Student: The target is the sulfur carrier subunit of bacterial molybdopterin synthase, and the site spans strands, loops and part of a helix.

The target sequence is: MTQLNLLGPAREAAGIGRVEVSGETVGEILDAAAERYGTEFARVLARSQVWVNSEPASRDSRVGPQDEVSVLPPVSGGCAEEPSVRSSIA

The starting minibinder is: SPEKRRAEEIARLVTETPGEISDAELSRMASELQIFMYNPIFSSSERRIIHATVIRIYDLLYENKKARQ

How do they meet?

Tutor: Binder helices 2 and 3 lie across target L7, W51, L72, P73 and V75, a hydrophobic surface flanked by R11, E12 and E55. Every structure and binding effect here is a computed estimate, plausible but unmeasured.

Student: My swaps are always in the binder. M37 in helix 2 touches target W51, S54 and P56; in helix 3, V54 touches target W51 and L72, and I55 grazes L7. Is the binder improved by M37->L/V54->M/I55->Y?

Tutor: It appears not; predicted binding is far worse, with no reliable pose. Two enlarged neighbours may crowd the target's strands.

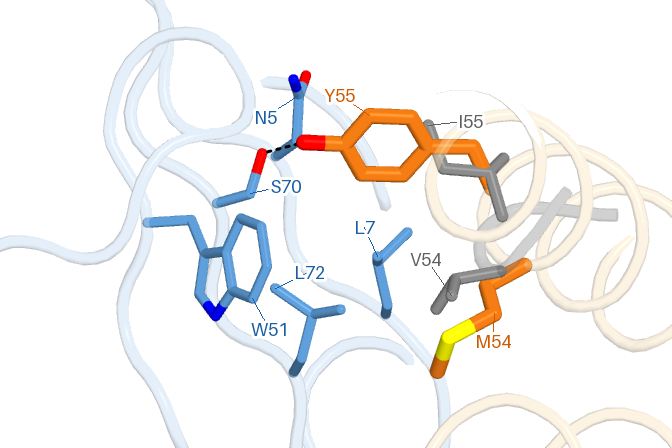
I55->Y/V54->M near target L7, W51 and L72, with old side chains gray, new ones orange and target residues blue. Dashes in these pictures mark polar contacts in a single prediction; the discussion ignores those that don't recur across predictions.

Student: Along helix 3, Y62 grazes target R11, and K65 forms a salt bridge with target E12. True or false: M37->L/Y62->V/K65->Y changes binding very little.

Tutor: False; modelled binding deteriorates sharply, and no convincing complex emerges. Both candidates share M37->L, but removing the lysine's charge could also matter.

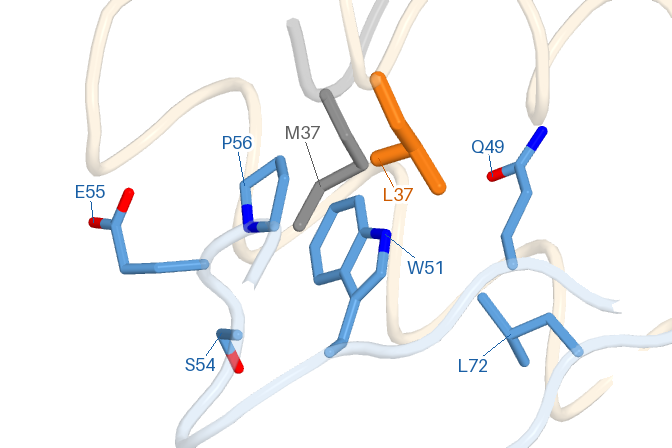
M37->L near target W51, S54 and P56.

Student: In helix 2, A30 brushes target V75, while Y38, beside M37, rests on target Q49 and P56. Should A30->V/M37->W/Y38->L go into affinity maturation?

Tutor: No; it is predicted to undermine binding. V30 packs against target V75 and W37 spreads over Q49, W51, E55 and P56, but L38 only skims Q49, and binder V54 leaves L72. Those losses may outweigh the gains.

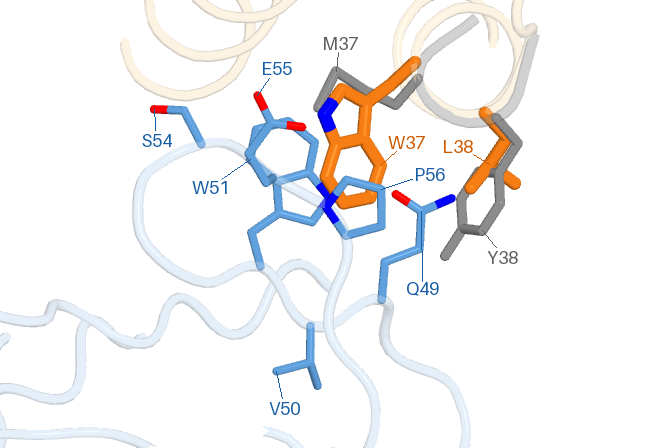
M37->W/Y38->L near target Q49, W51 and P56, with the old binder laid onto the new pose.

Student: I35 in helix 2 has no steady partner, while R47 and K65 in helix 3 pair with target E55 and E12. Is my colleague right that I35->R/R47->M/K65->G binds more poorly?

Tutor: Yes, according to the prediction. M47 finds target W51, but R35 and G65 hold nothing. Losing both salt bridges is a likely cause.

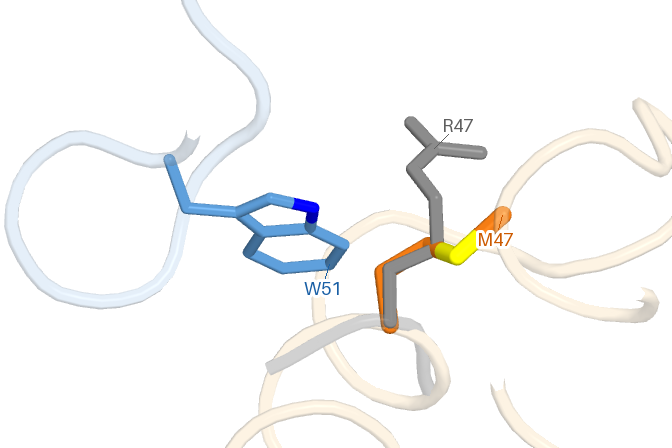
R47->M near target W51, with the old binder laid onto the new pose.

Student: Late in helix 3, L61 and Y62 just reach target V75 and R11, respectively. Is L61->W/Y62->H harmful or helpful?

Tutor: Neither; it is computed to be roughly neutral, so the starting design remains the incumbent. The pose shifts, W61 covers target G8, P9, E12 and V75, and H62 touches R11 and hydrogen-bonds to E12. The contacts don't explain why this brings no gain.

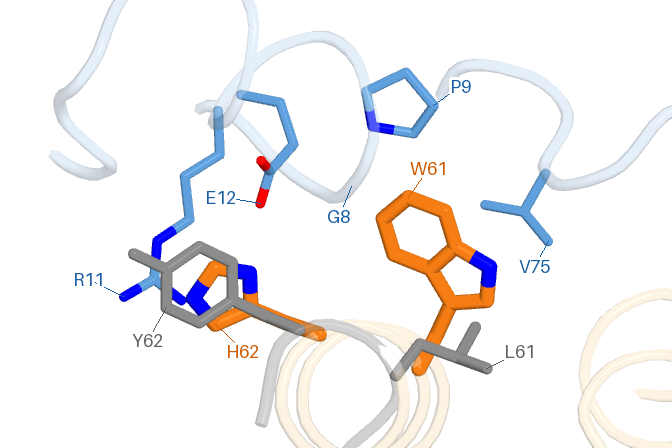
L61->W/Y62->H near target G8, P9, R11, E12 and V75.

Student: In helix 3, H51 lies against target W51 and hydrogen-bonds to S54 and S70. Binder Y58 covers target L7, G8, L72, P73 and V75, bonding to the P73 backbone. What does H51->Y/I55->Y/Y58->A do?

Tutor: It weakens predicted binding. Y51 keeps the bond to target S70 and Y55 meets L7, but A58 hardly reaches L7, and binder R47 loses its salt bridge. Alanine probably leaves the hydrophobic patch uncovered.

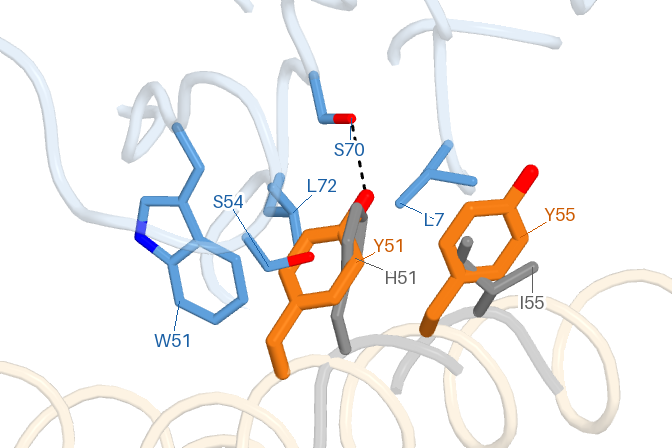
H51->Y/I55->Y near target L7, W51, S54 and S70.

Student: Y38 sits on target Q49 and P56, and V54 on target W51 and L72. Is the binder improved by Y38->W/V54->W?

Tutor: It appears not; computed binding is much worse, with no dependable placement. Two tryptophans may be too bulky where the surfaces already meet.

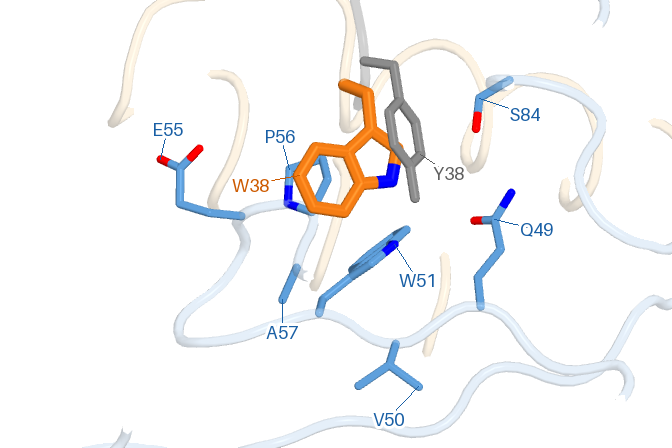
Y38->W near target Q49, W51 and P56, laid onto the earlier design's pose.

Student: R47 pairs with target E55, and Y58 covers the patch around target L7. True or false: R47->L/Y58->V makes little difference.

Tutor: False; predicted binding falls steeply, and the pose is uncertain. Presumably, giving up a charge pair and a broad ring together removes too much support.

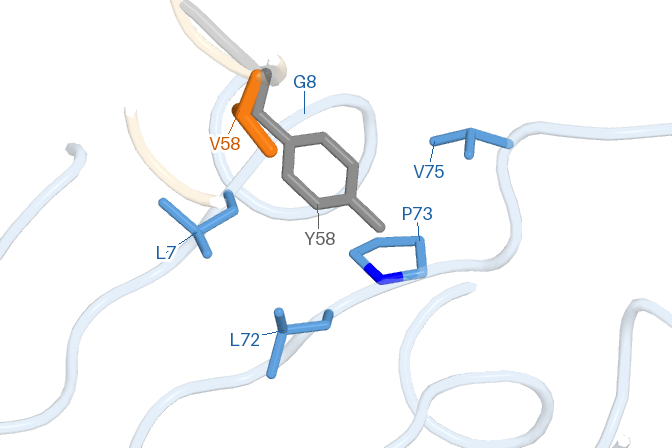
Y58->V near target L7, L72 and P73, laid onto the earlier design's pose.

Student: Loop residue T17 has no lasting contact, S31 in helix 2 brushes target V75, and Y62 grazes target R11. Should T17->E/S31->R/Y62->W go into affinity maturation?

Tutor: Yes; it seems to boost modelled binding, and this candidate becomes the incumbent. W62 lies against target R11 and E12, while E17 and R31 find no steady partner. The larger ring plausibly helps by covering those side chains' carbon stretches, though its effect isn't isolated.

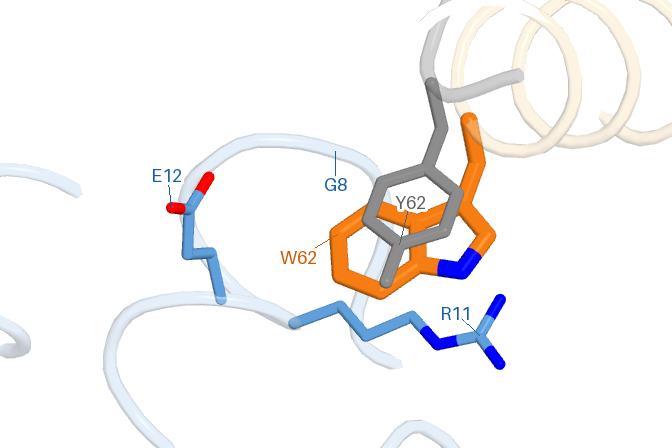
Y62->W near target G8, R11 and E12.

Student: Y38 touches target Q49 and P56, R48 in helix 3 touches target S54, and H51 bonds to S54 and S70. My colleague expects Y38->S/R48->Y/H51->M to bind more poorly than the new incumbent. Do you agree?

Tutor: Yes, it is predicted to bind far more poorly. Y48 keeps target S54 and M51 touches W51 and L72, but S38 loses contact, and binder M37 leaves S54 and P56. Losing both the ring at 38 and histidine's hydrogen bonds probably contributes.

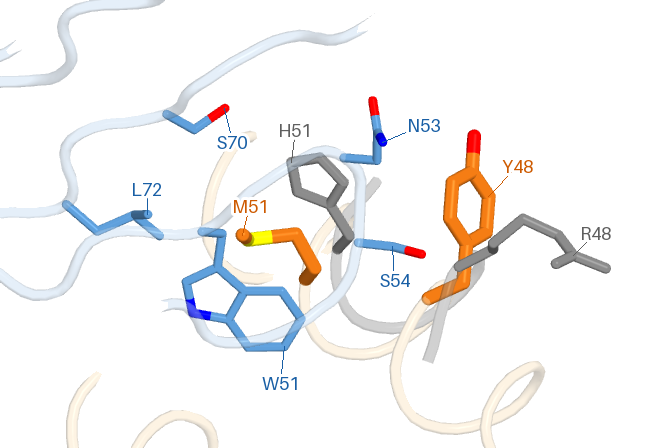
H51->M/R48->Y near target W51, S54, S70 and L72.

Student: R31 has no steady partner, and Y38 rests on target Q49 and P56. Is R31->E/Y38->H harmful or helpful?

Tutor: Harmful, in the prediction. E31 gains target V75, but H38 retains only P56. The smaller ring may fit less well, although the charge reversal could also hurt.

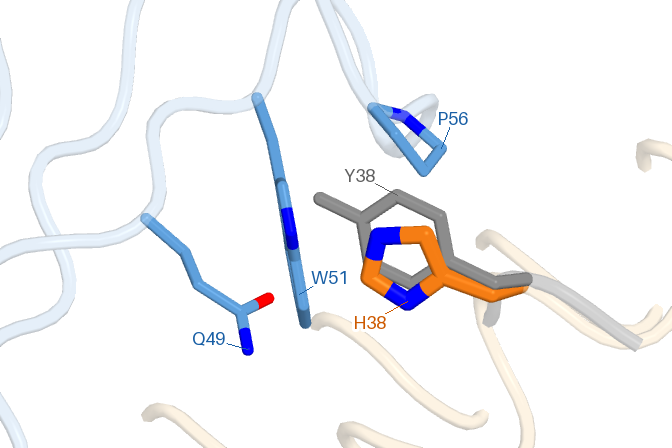
Y38->H near target Q49, W51 and P56.

Student: S27 in helix 2 touches target V75 and bonds to the S76 backbone. Y58 covers the target's L7 patch, and W62 its R11 and E12. What does S27->G/Y58->V/W62->A do?

Tutor: It greatly weakens expected binding. G27 merely skims target V75 and G77, V58 keeps only L7, and A62 disengages. Shrinking all three probably strips away too much buried surface.

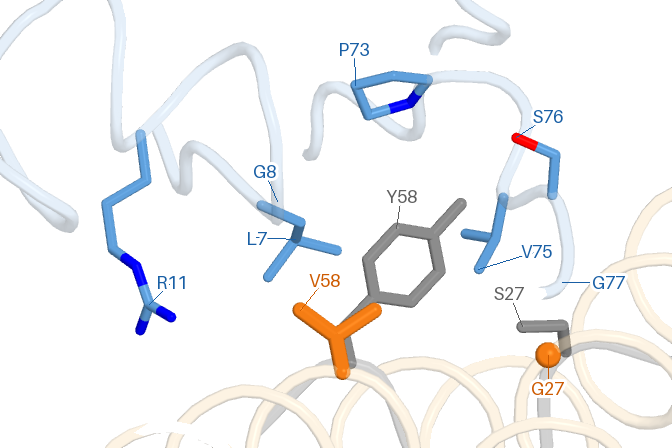
Y58->V/S27->G near target L7, V75, S76 and G77.

Student: Y38, H51 and Y58 lie against target P56, W51 and P73, respectively. Is the binder improved by Y38->N/H51->D/Y58->Q?

Tutor: It appears not; modelled binding is far worse, without a trustworthy pose. These smaller polar groups are probably poor substitutes for rings against nonpolar surfaces.

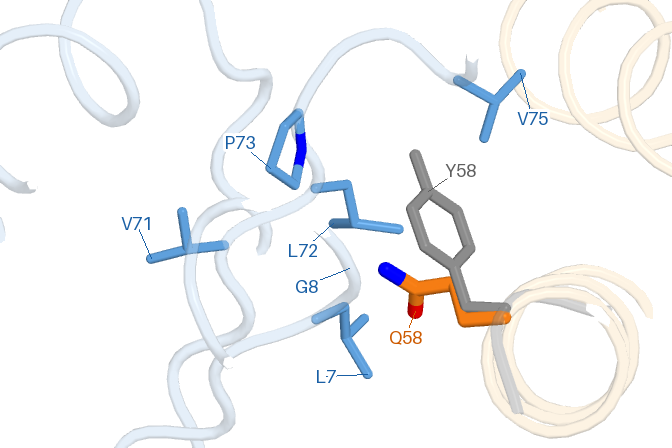
Y58->Q near target L7, L72 and P73, laid onto the earlier design's pose.

Student: S44, early in helix 3, grazes target E55, and Y58 bonds to the target's P73 backbone. True or false: S44->H/Y58->F changes binding very little.

Tutor: False; predicted binding improves, and both swaps enter the incumbent. H44 touches and hydrogen-bonds to target E55. F58 covers target L7, G8, P73 and V75, while binder Q34 now bonds to the P73 backbone. Tyrosine's hydroxyl therefore looks dispensable in this setting.

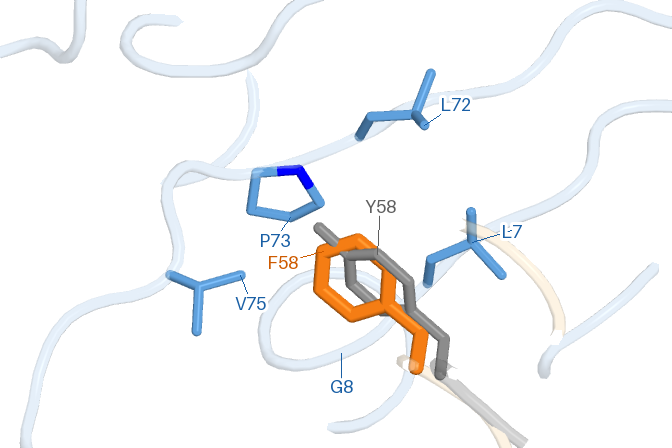
Y58->F near target L7, G8, P73 and V75.

Student: With F58 on that patch, Y38 on target Q49 and P56, and W62 on target R11 and E12, should Y38->R/F58->Y/W62->D go into affinity maturation?

Tutor: No; it is expected to undermine binding. Y58 regains its bond to target P73, but R38 keeps only P56, and binder Q34 loses its hydrogen bonds. D62 forms a salt bridge with target R11 but sits near E12, where repulsion may offset the attraction.

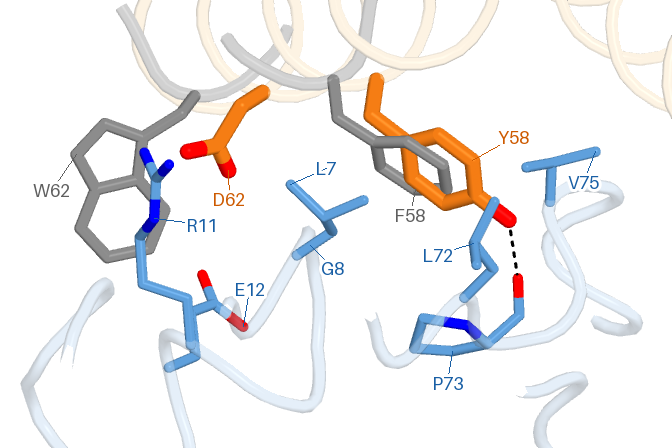
F58->Y/W62->D near target L7, R11, E12 and P73.

Student: R47 and K65 pair with target E55 and E12, on either side of F58's patch. Does R47->E/F58->W/K65->Q bind more poorly, as my colleague thinks?

Tutor: Yes, the prediction agrees. E47 faces the like charge of target E55, Q65 has no steady partner, and W58 keeps L7, G8 and P73 but loses V75. Poorer charge matching could explain this, so tryptophan itself remains unjudged.

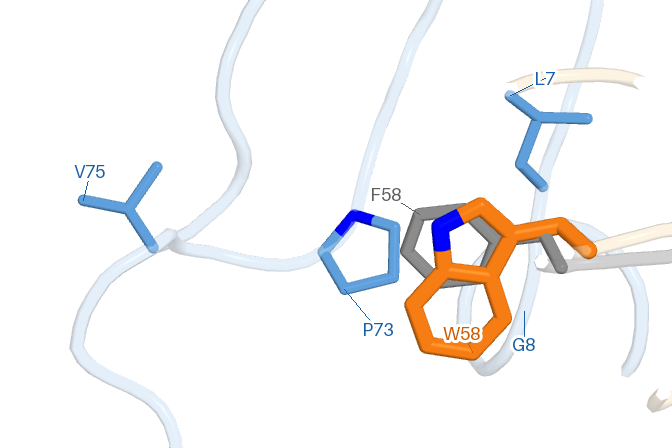
F58->W near target L7, G8, P73 and V75.

Student: A30 brushes target V75, which F58 also covers, and W62 lies on target R11 and E12. Is A30->Y/F58->V/W62->D harmful or helpful?

Tutor: Very harmful, as modelled. Y30 touches target V75 and bonds to the P73 backbone, but V58 scarcely reaches G8 and V75, and D62 sits near E12. The new ring apparently cannot make up for lost packing and repulsion.

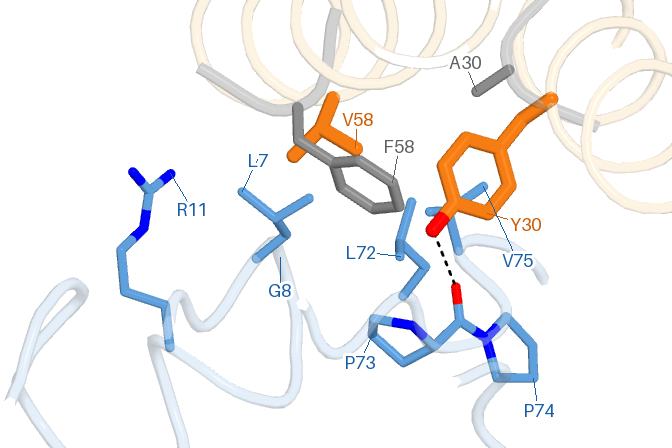
F58->V/A30->Y near target G8, P73 and V75.

Student: Q34 in helix 2 hydrogen-bonds with target Q49 and the L72 and P73 backbones. R48 touches target S54, and F58 the L7 patch. What does Q34->T/R48->H/F58->R do?

Tutor: It severely weakens predicted binding, leaving no credible pose. Threonine may be too short for those bonds, and arginine would bring charge onto a hydrophobic patch.

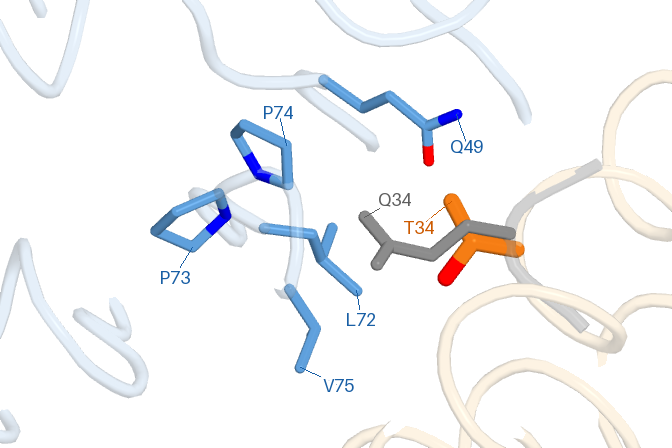
Q34->T near target Q49, L72 and P73, laid onto the earlier design's pose.

Student: Q34 holds target Q49, L72 and P73, F58 covers the L7 patch, and W62 touches target R11 and E12. Is the binder improved by Q34->K/F58->Y/W62->Y?

Tutor: It appears so; computed binding improves, making this candidate the incumbent. K34 touches target Q49 and W51, keeps the L72 and P73 backbone bonds, and adds a salt bridge to E82. Y58 bonds to target P73, and Y62 rests on R11 and E12. Lysine's reach and charge plausibly suit both backbone carbonyls and glutamate, though the three swaps aren't separated.

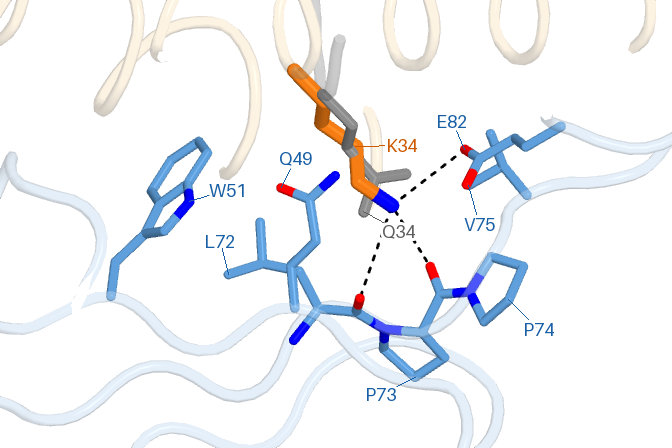
Q34->K near target Q49, W51, L72, P73 and E82.

Student: Which design is best overall?

Tutor: That one, predicted to bind far better than the start. It carries T17->E/S31->R/Q34->K/S44->H, with positions 58 and 62 back to tyrosine. Binder R31 now touches target V75 and E82 and bonds to the V75 backbone, while E17 remains outside the interface.

Its sequence is: SPEKRRAEEIARLVTEEPGEISDAELSRMARELKIFMYNPIFSHSERRIIHATVIRIYDLLYENKKARQ

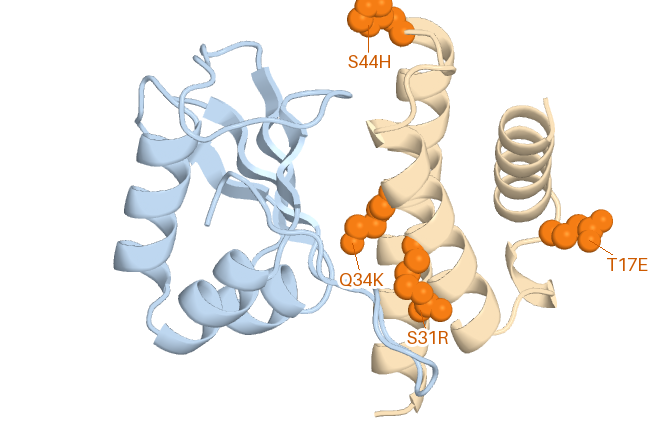
The whole final complex, with the target pale blue, the binder pale orange and side chains that differ from the start as orange spheres.

Student: So what does this target want from a binder?

Tutor: Because the swaps come in groups, each preference is an inference. At the centre, the predictions favor tyrosine or phenylalanine at binder 58, over target L7, P73 and V75. Around target W51, they favor keeping binder M37 and V54 for packing and H51 for hydrogen bonding, with Y38 on target P56.

At the edges, they favor matching the target's glutamates: binder K34 with E82, R47 and the hydrogen-bonding H44 with E55, and K65 with E12. An aromatic ring at binder 62 suits target R11 and E12.

They disfavor small or charged side chains at binder 58, acids at 47 or 62 beside target glutamates, replacing Y38, and enlarging V54. Extra contacts elsewhere are not expected to repay the loss of the central packing or the flanking salt bridges.